An arginine on a β-strand, with a tyrosine and a cysteine nearby, marks this site on a bacterial proline-tRNA ligase class II C-terminal domain-containing protein. The binder is an 89-residue minibinder that presents its own strands to the site. All structures here are modelled, and the effect of each substitution is inferred from prediction rather than measured.

Target: MPERLDAFQAQLLEDAIARREQNSYRGVETIGELAEILDGSGGYVYTGWSGDPAVEERIKEETKGTLRCIPGEEFRSAEAPTKCIGGEGDATMEVVWARAY

Starting binder: SSSGYAFVQFFLASDGKYQEVTSEPIPKGKVEELVRKIRKKAEELGLEVDVMEGKLYDKAIIMVTLYAPSEELVKKAEEIMEMVREVLS

Co-folded model of the target and the binder:
């Protein structure tokens, strides 16, 4: 039955998305917030970034977090960040940070 | 397309912490098959996996998260990462 199969497939997709989102932190705007997440639960942290490598270097030094990727469209935050992490300058992209332990 | 390379990153999520495993370049044409092998092995071992796509500069990035909240599951995740290293070596 198409309706039962479609509902089953929709539930599987919803479950997978929920699993991913419980380890994702979005709307993170400050290096302090990023550090707290990485010192605590860990996970994927989504922020805006200007593309300035000095910011990337500062984050690595202060949090041990490293830049992992610009997420593909389907994984991006519903609301695009407008400021670079740390509040200095405009975001030109959304990026994902994580820390190896 | 099928040309060029992608970088596969593995993240081992254990005890609520992520552990990075070094990514290796693979031909884009082999990414789909590799992801299928990872998913199949994870299913056989009872391990949850997630795959996320992105890019970094001009490089394709495939992020593979292996959810291993116990030591038993960590060992199983390591089997998957070992399989991938052997395929890529």

Each mutant is built from, and compared with, the reference, meaning the best design so far. Substitutions always refer to the binder.

## Mutant 1

Gln9Glu + Ile61Leu alters a glutamine hydrogen-bonded to target Arg68, including its backbone, and an isoleucine resting on target Cys69. The mutant underperforms badly in silico. Glu9 forms a salt bridge with Arg68 and Leu61 still meets Cys69, but binder Phe11 leaves target Tyr44. The new charge pair may not repay the lost contacts.

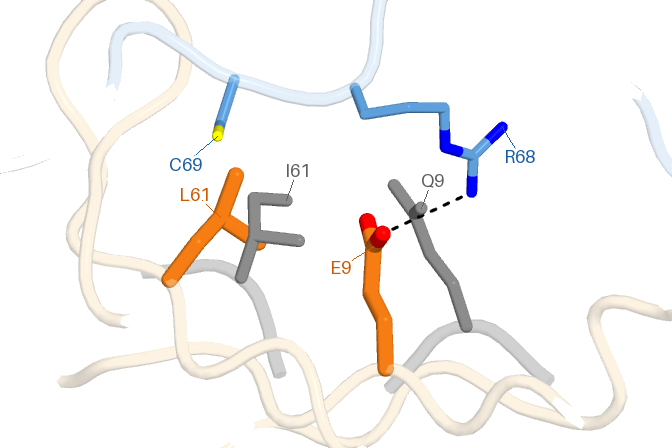
Ile61Leu and Gln9Glu beside target Arg68 and Cys69, with old side chains gray, new ones orange and target residues blue. Each close-up shows one of several predicted models, with close polar atoms joined by dashes; a bond that most other predictions lack is treated as absent in the text.

## Mutant 2

In Lys17Arg + Glu48Asn, the lysine hydrogen-bonds to the backbone of target Asp39 and Gly40, and the glutamate pairs with target Arg19. Binding is predicted to weaken sharply. Arg17 only grazes that loop, and neutral Asn48 touches Arg19 without a salt bridge. Either loss could be responsible.

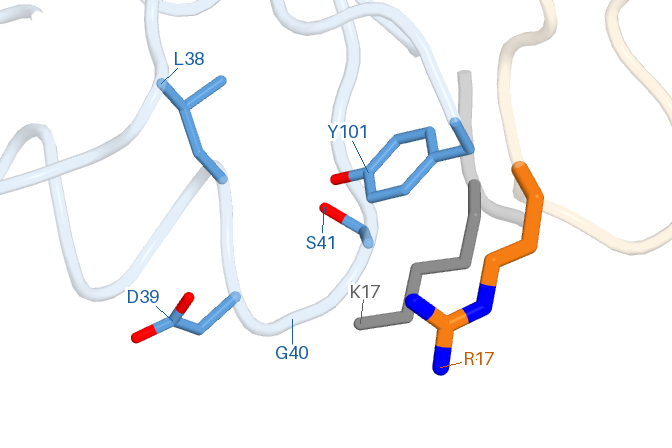
Lys17Arg near target Asp39, Gly40, Ser41 and Tyr101.

## Mutant 3

Phe11Tyr + Glu53Ala + Ile61Ser changes a ring lying against target Tyr44, Arg68 and Ala98, a residue backbone-bonded to target Gly72, and the contact with target Cys69. By the model, this mutant is far less likely to bind. Yet Tyr11 and Ala53 keep their contacts, and Tyr11 and Ser61 both hydrogen-bond to Arg68. The contacts leave the decline unexplained.

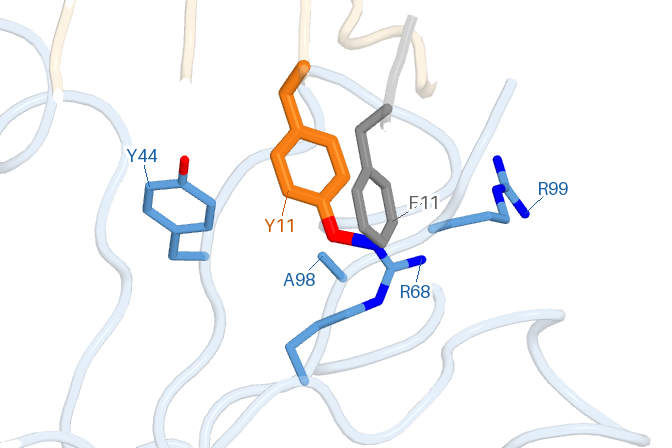
Phe11Tyr among target Tyr44, Arg68 and Ala98.

## Mutant 4

Tyr18Met + Ile61Ser replaces a tyrosine nestled against target Asn23, Gly43 and Tyr44, and again the isoleucine on target Cys69. The pair is predicted to strengthen binding, and both substitutions enter the reference. Met18 retains the packing and adds backbone hydrogen bonds with target Ser41 and Gly43, while Ser61 bonds to the Arg68 backbone. Binder Glu20 gains backbone bonds with target Arg99 and Tyr101. Flexible methionine may let its strand settle closer, though its contribution is not isolated.

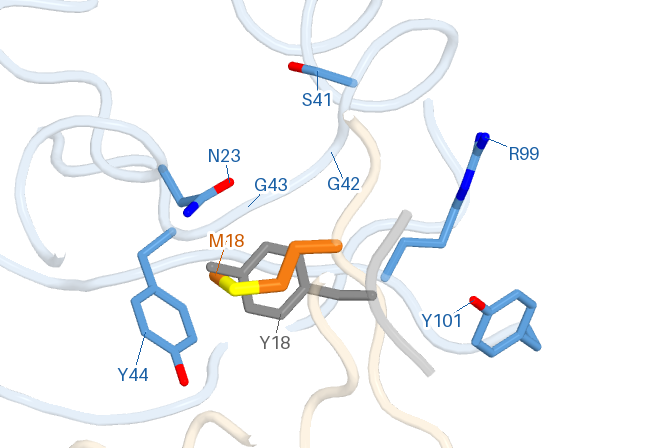
Tyr18Met beside target Asn23, Ser41, Gly43 and Tyr44.

## Mutant 5

Gln9Asp + Glu20Trp + Lys55Phe changes two partners of target Arg68 and a residue backbone-bonded to target Ile70. The combination is expected to hurt. Asp9 gains a salt bridge and Phe55 adds packing on Ile70, but Trp20 gives up the glutamate's salt bridge and its backbone bond with target Arg99. Bulk seems a poor exchange for these polar links.

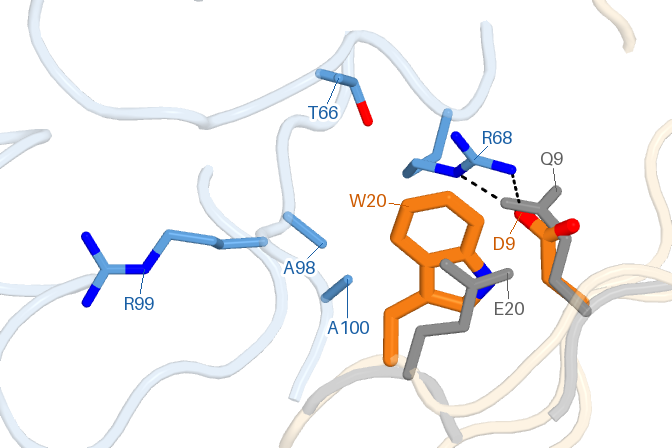
Glu20Trp and Gln9Asp near target Arg68, Arg99 and Ala100.

## Mutant 6

Glu20Asp + Glu48Ala + Tyr67Glu shortens the acid paired with target Arg68 and replaces two residues touching target Arg19. Predicted binding diminishes greatly. Asp20 keeps the salt bridge but loses both backbone bonds, perhaps because a shorter side chain shifts the strand. Glu67 takes over the Arg19 salt bridge from position 48, without rescuing the mutant.

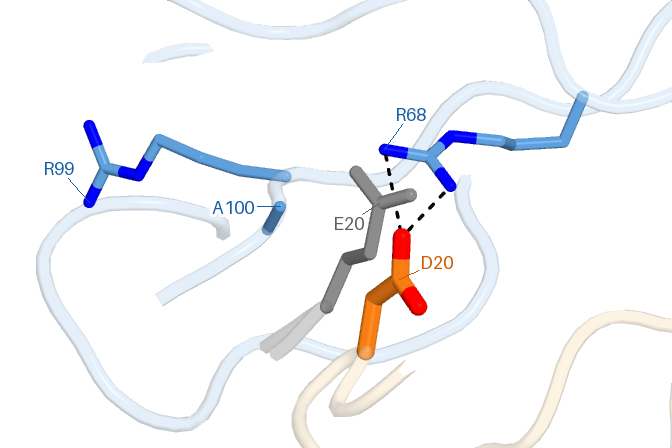
Glu20Asp beside target Arg68, Arg99 and Ala100.

## Mutant 7

Before Glu53Lys + Leu56Glu, the glutamate shares a backbone bond with target Gly72 and the leucine leans on target Leu67. The mutant falls far below the reference in silico. Lys53 loses the bond, and Glu56 finds no lasting partner. A carboxylate is probably ill suited to replacing a leucine-to-leucine contact.

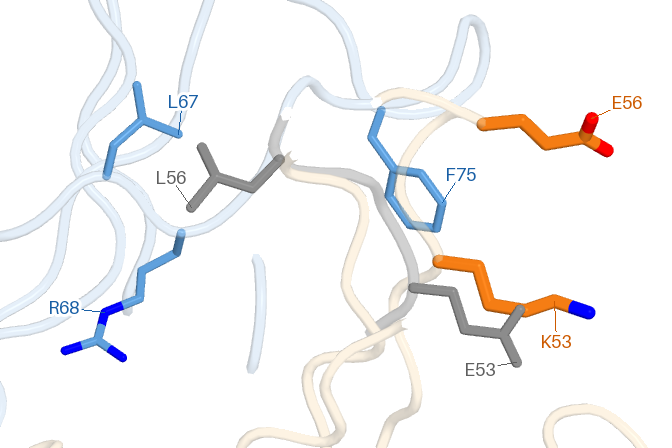
Glu53Lys and Leu56Glu with target Leu67, Arg68 and Phe75.

## Mutant 8

Phe7His + Tyr67Phe + Pro69Glu involves only one steady contact, the tyrosine's with target Arg19. This mutant outperforms the reference in silico, and all three substitutions are carried forward. Phe67 still lies against Arg19, while His7 and Glu69 make no regular target contact. The contacts do not reveal the source of the gain.

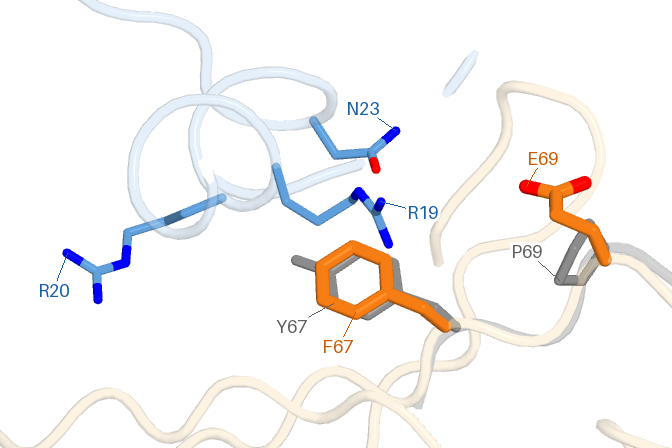
Tyr67Phe and Pro69Glu near target Arg19, Arg20 and Asn23.

## Mutant 9

Glu48Trp + Met63Asn replaces the acid paired with target Arg19 and a methionine touching target Tyr44, Arg68, Cys69 and Val96. The model rates binding as less likely. Trp48 spreads along the Arg19 helix without a salt bridge, and Asn63 reaches only Tyr44. A short polar side chain probably fills this largely nonpolar patch poorly.

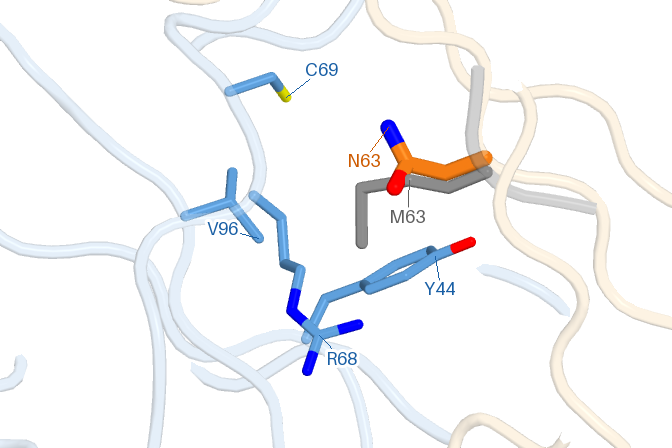
Met63Asn among target Tyr44, Arg68, Cys69 and Val96.

## Mutant 10

Gln9Pro + Phe11Leu + Lys55Asn alters the hydrogen bond to target Arg68, the ring on target Tyr44 and Ala98, and the backbone partner of target Ile70. A large loss of binding is predicted. Asn55 keeps its bond, but Pro9 and Leu11 both disengage. Proline may distort the strand, and leucine may lack the ring's reach.

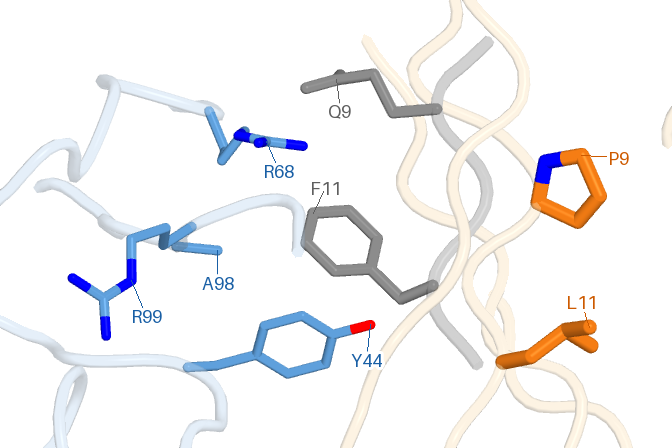
Phe11Leu and Gln9Pro near target Tyr44, Arg68 and Ala98.

## Mutant 11

Tyr57Glu + Phe67Leu removes a tyrosine brushing target Trp49, Glu56 and Leu67, and the ring on target Arg19. The pair is expected to hurt severely. The model cannot place the binder reliably, so no new contacts can be read.

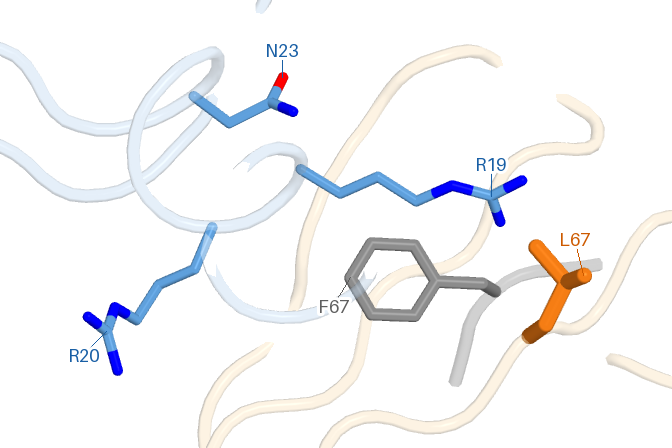
Phe67Leu near target Arg19, Arg20 and Asn23.

## Mutant 12

Gly54Ala + Phe67Lys changes a glycine skimming target residues Cys69 to Gly72, along with the ring on target Arg19. Binding becomes far less likely, by the model, and the binder's placement is uncertain. Crowding by the new methyl group or repulsion between lysine and arginine are possible causes.

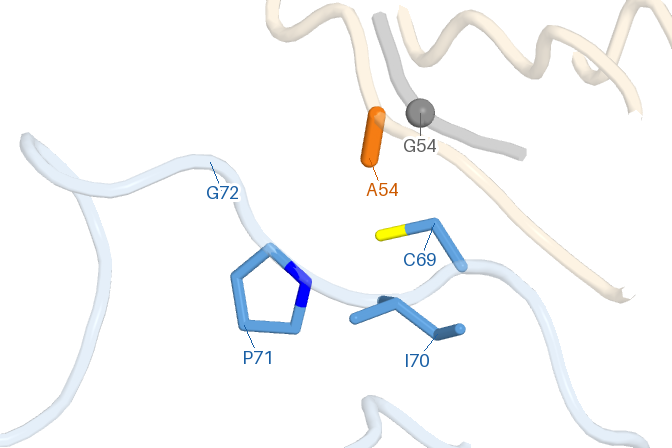
Gly54Ala beside target Cys69, Ile70, Pro71 and Gly72.

## Mutant 13

Tyr57His + Phe67Val revisits the tyrosine lightly touching target Trp49 and the ring on target Arg19. The mutant underperforms by a wide margin in silico. His57 has no stable contact, and Val67 still touches Arg19. Binder Glu48 now approaches the like-charged target Asp15, and binder Glu20 loses its backbone bonds, suggesting an unfavorable shift of the whole binder.

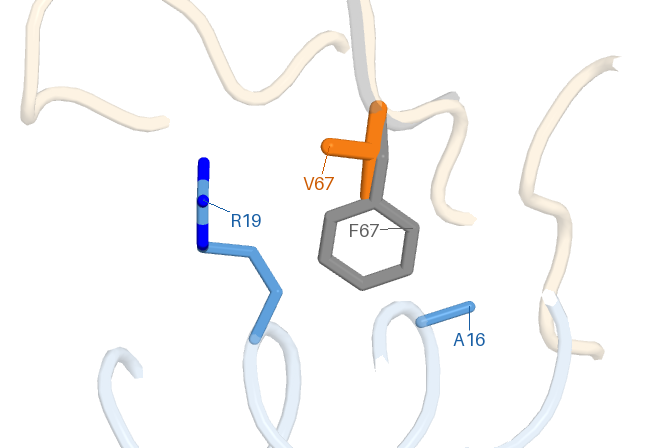
Phe67Val near target Ala16 and Arg19, with the old binder laid onto the new pose.

## Mutant 14

Glu20Asp + Val51Lys + Phe67Asn alters the acid paired with target Arg68, a valine grazing target Phe75, and the ring on target Arg19. These changes are predicted to weaken binding greatly. Lys51 makes only glancing contacts, and Asn67 stays on Arg19. As in mutant 6, Asp20 keeps the salt bridge without the backbone bonds, again suggesting that length matters.

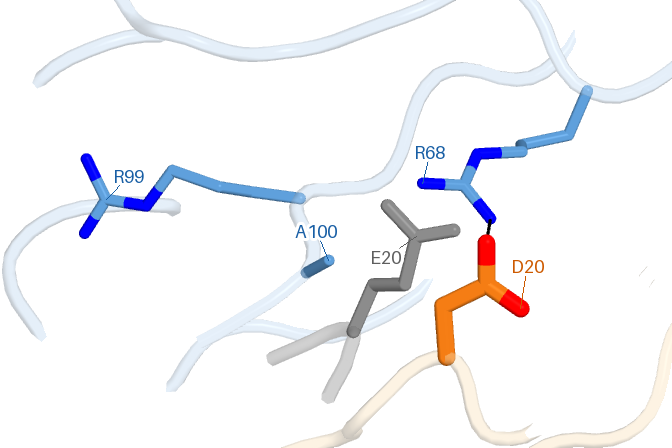
Glu20Asp with target Arg68, Arg99 and Ala100.

## Mutant 15

Phe11Leu + Leu56Ala trims side chains that rest on target Tyr44 and Ala98 and on target Leu67, respectively. Predicted binding drops steeply, and no dependable pose emerges. Shrinking two nonpolar contacts together may leave too little to seat the binder.

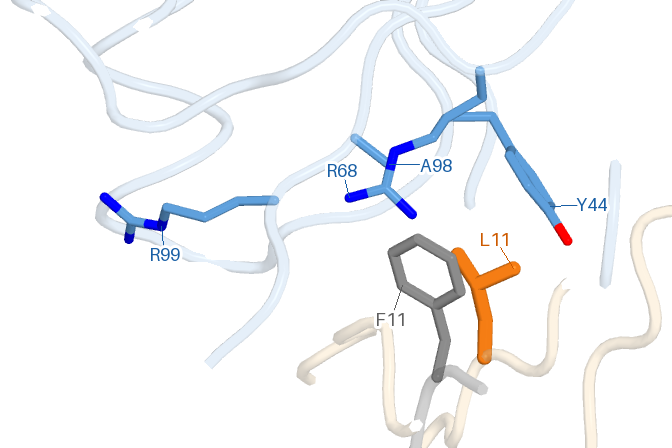
Phe11Leu near target Tyr44, Arg68 and Ala98.

## Mutant 16

Thr65Tyr + Phe67Tyr replaces a threonine hydrogen-bonded to target Tyr44 and returns a hydroxyl to the ring on target Arg19. The model finds this mutant much less likely to bind. Both tyrosines touch those partners, but the hydrogen bond disappears, as do binder Met18's backbone bonds. Earlier references tolerated Tyr67, so the bulk of Tyr65 is the likelier cause.

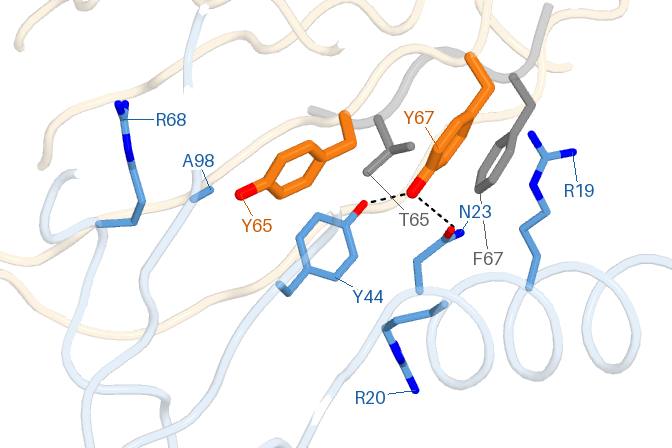
Phe67Tyr and Thr65Tyr near target Arg19, Tyr44 and Arg68.

## What the target asks of a binder

The best design is mutant 8, carrying Phe7His + Tyr18Met + Ile61Ser + Tyr67Phe + Pro69Glu. It far outperforms the starting binder in silico, with a confidently predicted interface.

Final binder: SSSGYAHVQFFLASDGKMQEVTSEPIPKGKVEELVRKIRKKAEELGLEVDVMEGKLYDKASIMVTLFAESEELVKKAEEIMEMVREVLS

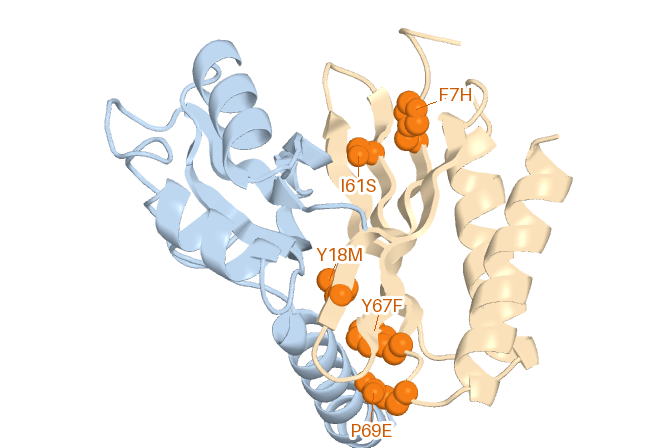
The final complex, with the target pale blue, the binder pale orange and side chains that differ from the start as orange spheres.

Because every mutant combines substitutions, preferences at single positions remain inferences. The predictions favor a nonpolar center of binder Phe11, Met18, Met52 and Met63 around target Tyr44, with Thr65 supplying a hydrogen bond and binder Leu56 covering target Leu67. Backbone bonds from binder positions 18, 20, 53 and 55 secure the edges.

Target Arg68 is best served in these models by binder Gln9, Glu20 and Ser61. Target Arg19 takes binder Glu48 and the ring of Phe67, and target Arg20 pairs with binder Asp50. The predictions argue against shortening the binder's acid at 20, shrinking the nonpolar side chains at 11, 56 and 63, adding bulk at 65, or giving up the ring at 67. They also caution against adding a salt bridge at the expense of existing packing and backbone bonds.